# Shaping a minibinder against a bacterial glyoxalase-family protein

The target is a bacterial glyoxalase/bleomycin resistance protein/dioxygenase, with this sequence: MSIESASLTVVTNHLPQTRLFYEAHFGAYSVFDCAWYVVLRFKSSSGQEICLIEPQSGMNVFAGGAFLNLQVKDVDQLHARLSAAGLSPVVPLEDHPWGDRGFGVLDPAGLIVYCYQSIAPAAEFQKYFIINP

The starting minibinder has 73 residues: GEYSLYETNISFLKRLKAESEKISSEELRAMLKSNFKFAKEESADSEEEKKELKKIKRYLKKEFPDLYEEVVQ

Folding the sequences together gives this model.
């Protein structure tokens, strides 16, 4: 048996604002919505999802320490669109020696959304790849 | 299964309108501008989606009239 899909659920007090953020800036749409739990799907070939939930009994609100990584077709175009709309990246757009070019924005729940394209890694980092992409 | 450009955009805009008093005017402006530019980029290759973009513009003008010109530029 193999895993058919995976997604992250974020516990947040800011569900309406966070939902709008993904819909507005990343073209997400809801595939489930009962007001206190929402499943958002990105327009992609594999239908990747992020889930948002209001705090339920015994759950802690998300407090950081995670990134959502979004691989995009044109990171410079996305960066330009979000910057022109008035968003300020919390991680500036840069090439990184481990093999990506990306920037990060903060969603209303406090999750960092790291948007990137793959680039060739620096020679010194090539030895750390276990399986060539 | 797939939702059209019009269906996803109008669903979002209706939800944004309903929730607009829960967000700042700067957030509202940013969301409208970013979302419209994304829709415009997606419509570039299809006559059907160009027709859908016109319907989205009509909704924006009706429901967000004070921001319409800034958003669709």
């Amino acid at each position: 048996m193999s895993i058919e899909s995976a997604s992250l659920t974020v516990v947040t007090n800011h569900l309406p604002q966070t939902r709008l953020f993904y819909e507005a800036h990343f073209g997400a749409y809801s595939v489930f919505d009962c007001a206190w739990y929402v499943v958002l799907r990105f327009k992609s070939s594999s239908g990747q999802e992020i889930c948002l939930i209001e705090p339920q009994s015994g759950m802690n609100v998300f407090a950081g320490g995670a990134f959502l990584n979004l691989q995009v077709k044109d990171v410079d175009q996305l960066h330009a669109r979000l910057s022109a709309a008035g968003l300020s990246p919390v991680v500036p757009l840069e090439d990184h020696p481990w093999g990506d070019r990306g920037f990060g924005v903060l969603d209303p729940a406090g999750l960092i959304v790291y948007c990137y394209q793959s680039i060739a890694p620096a020679a010194e980092f090539q030895k750390y790849f276990i399986i060539n992409p | 299964g797939e939702y059209s450009l019009y269906e996803t955009n109008i669903s979002f805009l209706k939800r944004l309108k309903a929730e607009s008093e829960k967000i700042s005017s700067e957030e509202l402006r940013a969301m409208l501008k970013s979302n419209f530019k994304f829709a415009k980029e997606e419509s570039a290759d299809s006559e059907e989606e160009k027709k859908e973009l016109k319907k989205i513009k009509r909704y924006l003008k009706k429901e967000f009239p004070d921001l319409y010109e800034e958003v669709v530029q």

The site centers on the target helix from P16 to F26, flanked by target Y29, K43 and a helix carrying R81 and A85. The binder's first helix lays F12, R15, L16 and E19 against target L20. Its second helix brings M31, S34 and N35 to the region of target A24 and H25, and K37 and F38 to target R81.

All structures and shifts in binding described here are computed, and none is measured. Each variant is made from and compared with the current lead, which at first is the starting design.

## The helical face and its rim

What does L16Y/K37W do? Predicted affinity falls sharply. In the current lead, binder L16 rests on target L20 and binder K37 lies along target R81, while the variant has no reliable placement. The aromatic rings may be too bulky, but the effects of the two changes cannot be separated.

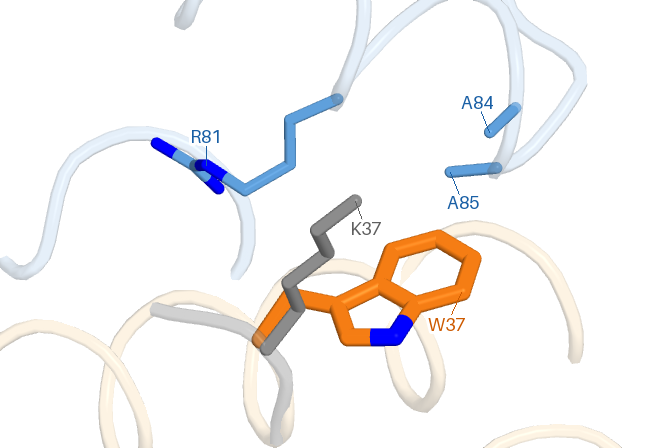
K37W near target R81, A84 and A85, with the old side chain in gray, the new one in orange and target residues in blue. These views use one predicted model apiece and draw its polar contacts as dashes; a bond that most other predictions lack is treated as absent in the text.

How does S34E/N35M fare? By the model, it is far less likely to bind. Binder S34 hydrogen-bonds to target H25 and R81, and binder N35 sits against target A24. Both replacements are longer and may crowd this stretch, though the modelled complex is too uncertain to show how.

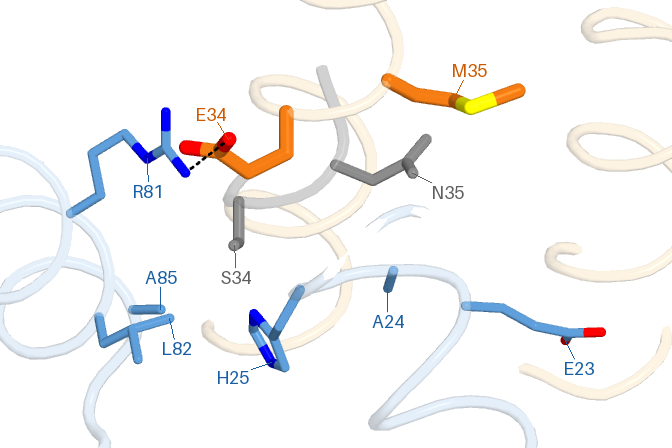
S34E/N35M with target E23, A24, H25 and R81.

Does K22N, on the first helix, make a difference? Computed binding stays about level, and the change is not kept. Lysine and asparagine both only graze target Q17, so there is probably little to gain or lose in the exchange.

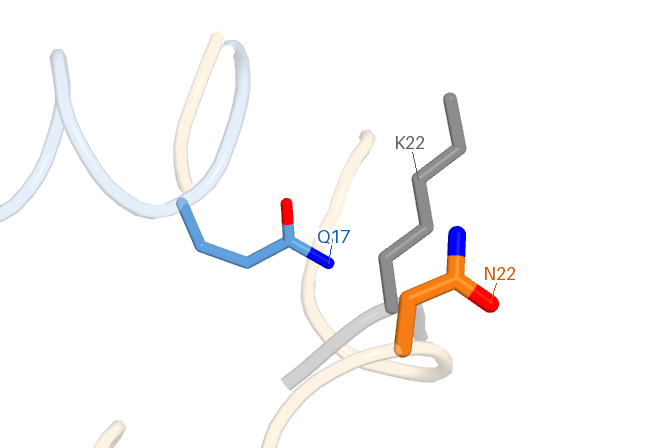
K22N beside target Q17.

## The surface around target A24 and H25

What happens with S34Y? Computed binding goes down steeply. Serine's small hydroxyl group allows hydrogen bonding at close quarters, whereas tyrosine carries its hydroxyl beyond a large ring. It probably cannot fit beside target H25 and R81, and no dependable complex emerges.

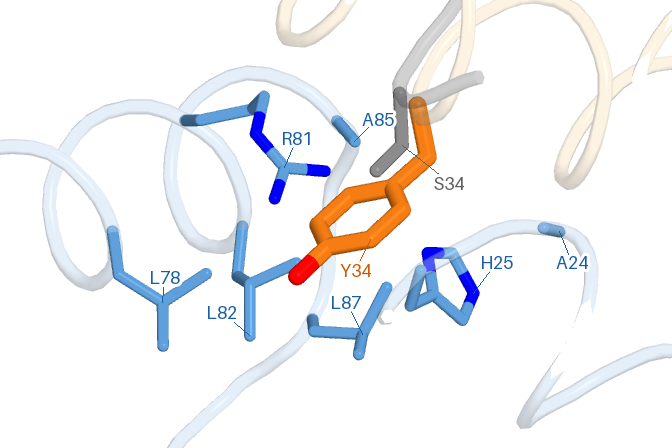
S34Y laid onto the current lead's pose, near target A24, H25, R81 and L82.

And S34L? It too is predicted to diminish binding greatly, leaving the binder's position unresolved. Leucine is smaller than tyrosine, but it still adds bulk near target H25, and its side chain cannot form hydrogen bonds.

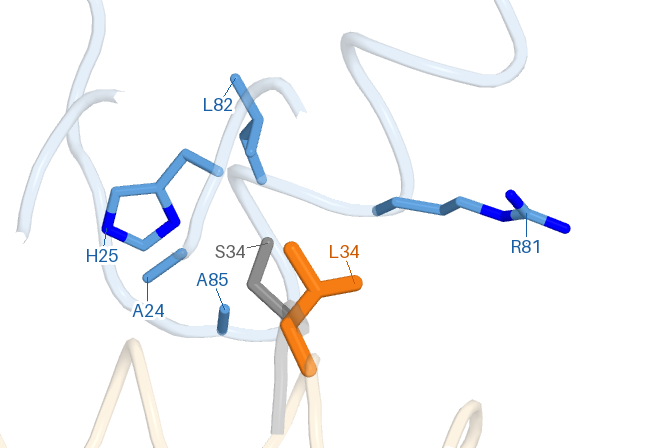
S34L among target A24, H25, R81, L82 and A85.

What comes of Y3P/M31R? Predicted affinity drops a long way. Binder Y3, in the N-terminal loop, leans on target Y29, and binder M31 covers the nonpolar target residues L20, F21 and A24. The variant finds no convincing position, and this pair alone cannot say which change is responsible.

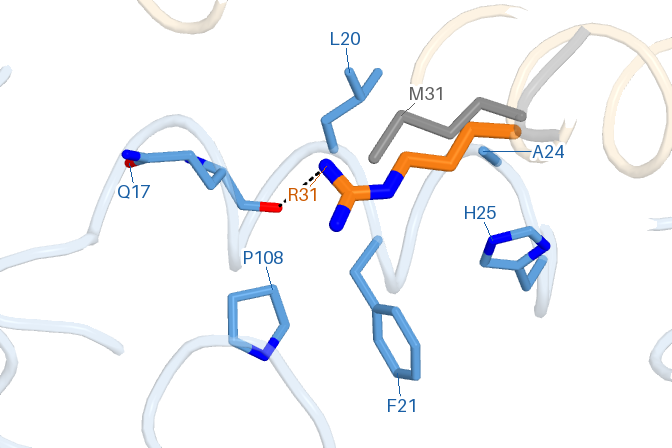
M31R near target Q17, L20, F21, A24 and H25.

How does the polar change S34Q compare? The model makes it much less likely to bind and offers no trustworthy structure. Glutamine can donate and accept hydrogen bonds, so polarity alone seems insufficient to replace serine against target H25 and R81.

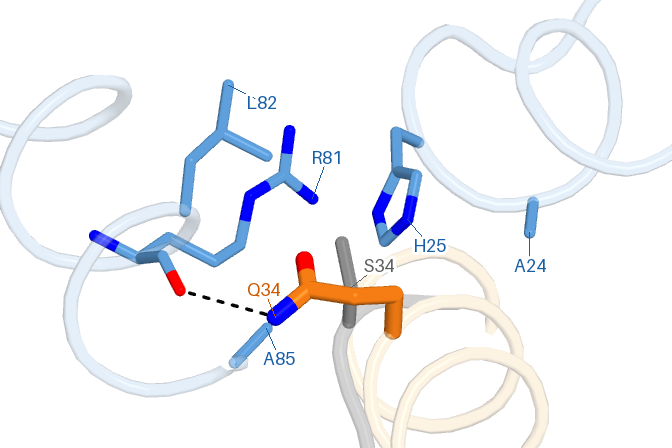
S34Q with target A24, H25, R81, L82 and A85.

What about S34W? Computed binding again plunges, with no clear docking against target H25 and R81. Aromatic, aliphatic and polar replacements have now fared alike. All are larger than serine, which suggests that space is the limit where these helices meet.

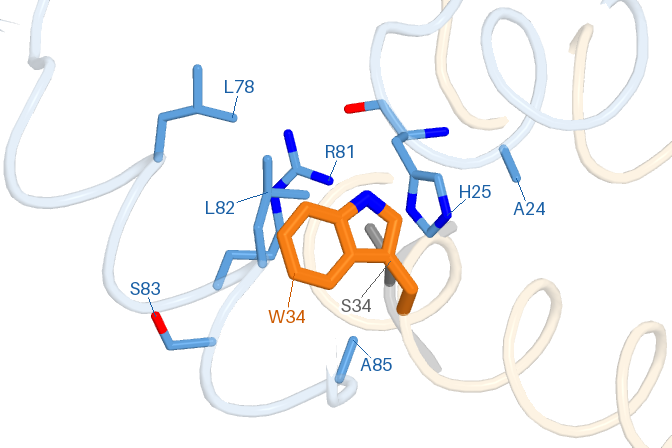
S34W overlaid on the current lead's pose, near target A24, H25, R81 and L82.

What does M31R do by itself? Predicted affinity falls heavily, so this change is enough to account for the result of Y3P/M31R. Methionine is flexible and nonpolar, a good match for target L20, F21 and A24. Arginine would probably bury a charge there, although its contacts cannot be modelled reliably.

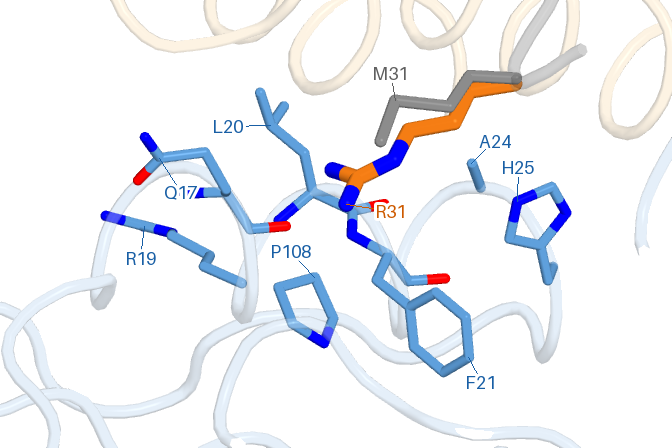
M31R placed on the current lead's pose, near target L20, F21, A24 and H25.

## The edges and the outlying surface

How does the second helix respond to A30E? Computed binding is essentially unchanged, and the starting design remains the current lead. Glutamate touches target A85 just as alanine does, so this position appears to have room for a longer, charged side chain without profiting from it.

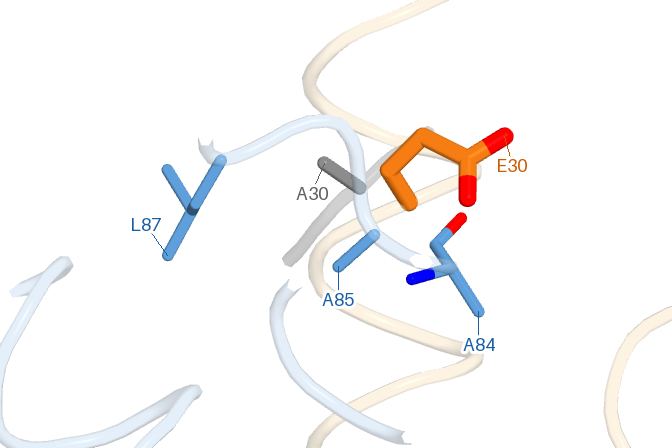
A30E beside target A84, A85 and L87.

What is the effect of E49R, on the third helix? It is predicted to boost binding, and the variant becomes the current lead. Neither side chain makes lasting contact with the target. Elsewhere, binder F38 gains contact with target F26, and binder S34 trades its hydrogen bonds to target R81 for bonding to the backbone of target A24. The charge reversal may act at a distance, but the contacts give no direct explanation.

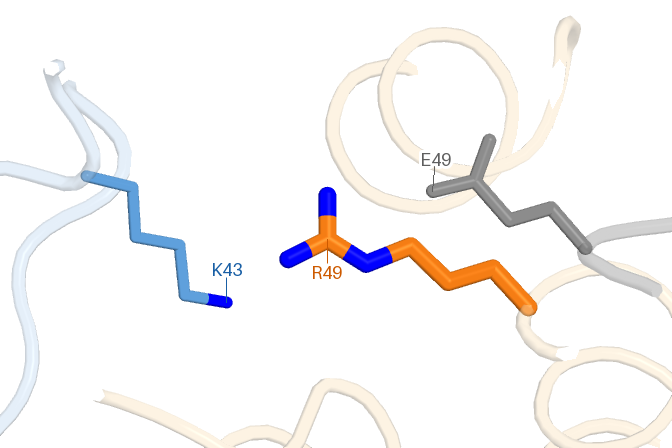
E49R with target K43.

Does E19F alter the picture? Predicted affinity holds about steady, so the change is left behind. Binder E19 touches target L20, and phenylalanine extends that contact to target P16 and Q17. Covering more surface does not necessarily improve a prediction.

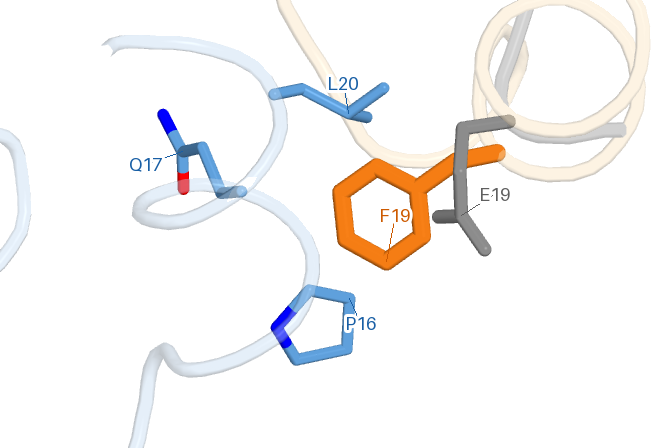
E19F near target P16, Q17 and L20.

Where does A30G/S46D take the design? Computed binding goes up, and both changes join E49R in the current lead. Binder A30 rests on target A85, whereas glycine only brushes target H25 and A85. Binder position 46, in a loop, has no persistent target contact as serine or aspartate. Binder R15 regains contact with target L20, perhaps through a small shift in seating, but neither change can be credited alone.

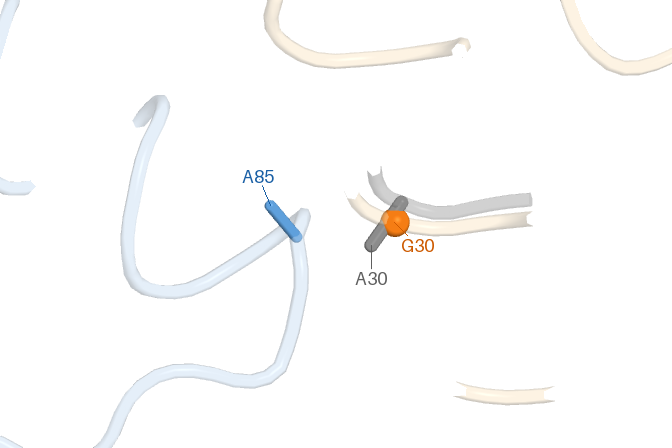
A30G beside target A85.

## The flank at target Y29 and K43

What follows from G1V/E42G? This variant is far less likely to bind, by the model, and has no well-defined placement. Binder G1 hardly reaches target Y29, but binder E42 forms a salt bridge with target K43. Glycine removes that charge and may loosen the second helix, though the valine could also contribute.

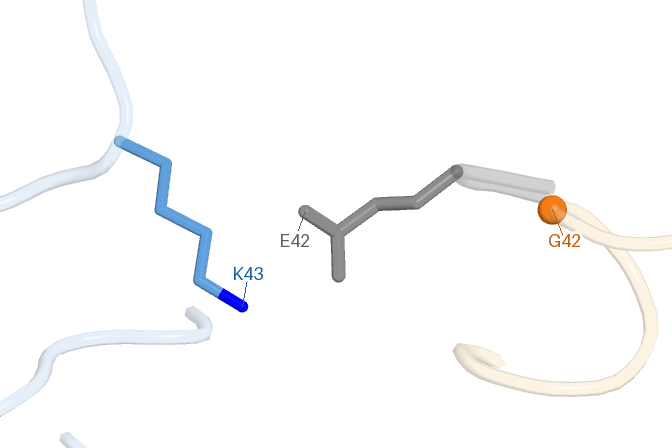
E42G beside target K43.

How does Y3P behave as a single change? Predicted affinity rises, and the current lead takes on the proline. Tyrosine lies against target Y29 and K43, while proline keeps the Y29 contact and makes a backbone hydrogen bond to K43. Binder E2 also settles against both residues, although binder E42 loses its salt bridge. Proline restricts the backbone and may hold the loop in a shape that suits this flank, a benefit not apparent in the earlier pairing with M31R.

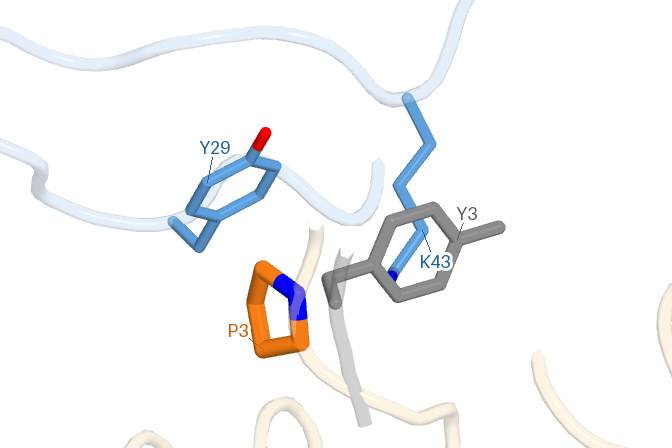
Y3P with target Y29 and K43.

## The ends of the central target helix

What does F38R bring? Computed binding scarcely moves, and phenylalanine stays. Arginine preserves the contacts with target F26, G27 and R81 and adds hydrogen bonds to the backbone of target E23 and A24. However, it puts a positive charge near target R81, and binder P3, S34 and N35 each lose hydrogen bonding. The gains and costs plausibly cancel.

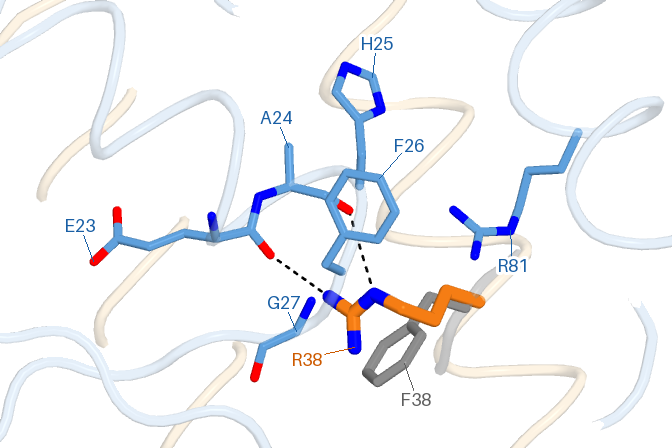
F38R among target E23, A24, F26, G27 and R81.

And what does K22I do? Predicted affinity is about the same, so lysine is retained. In the current lead, binder K22 touches target P16, and isoleucine reaches target Q17 as well. Together with K22N, this suggests a tolerant position at the rim.

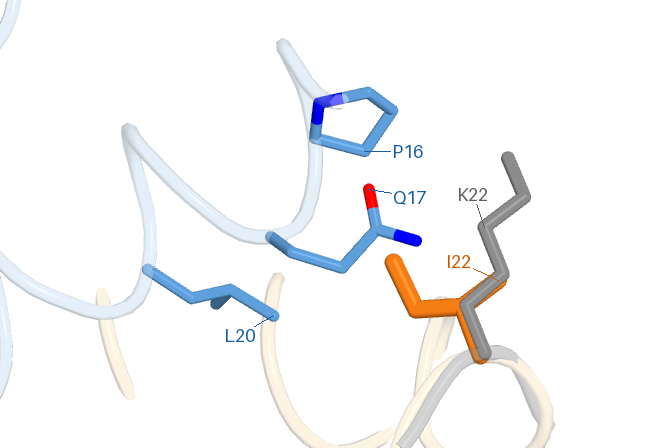
K22I near target P16, Q17 and L20.

## The interface as a whole

The best design overall carries Y3P/A30G/S46D/E49R. By the model, it is far more likely to bind than the starting design, and its interface is predicted with confidence.

Its sequence is: GEPSLYETNISFLKRLKAESEKISSEELRGMLKSNFKFAKEESADDEERKKELKKIKRYLKKEFPDLYEEVVQ

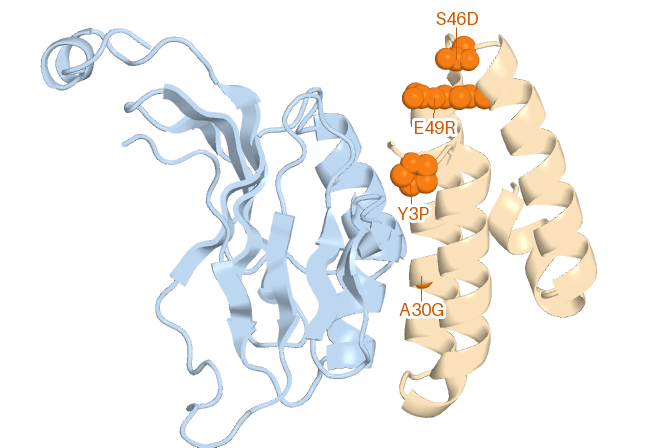
The final complex, with the target in pale blue, the binder in pale orange and side chains that differ from the start as orange spheres.

The predictions favor a nonpolar cover over target L20 and A24, supplied by binder F12, L16 and M31. Beside it they favor a small serine at binder position 34, which in the final design hydrogen-bonds to both target H25 and R81. Binder N35 bonds to the target backbone, and binder K37 and F38 lie against target R81. Salt bridges border this core, from binder R15 to target E23 and D33 and from binder E41 to target R81, though no variant tests them directly.

Farther out on the binder, the predictions favor proline at 3, arginine at 49, and glycine at 30 together with aspartate at 46. Binder positions 19, 22 and 38 accept the alternatives tried without a clear gain. The main things to avoid are a bulkier side chain at binder position 34 and arginine in place of the nonpolar M31. The predictions also strongly disfavor L16Y/K37W and G1V/E42G, each judged only as a pair.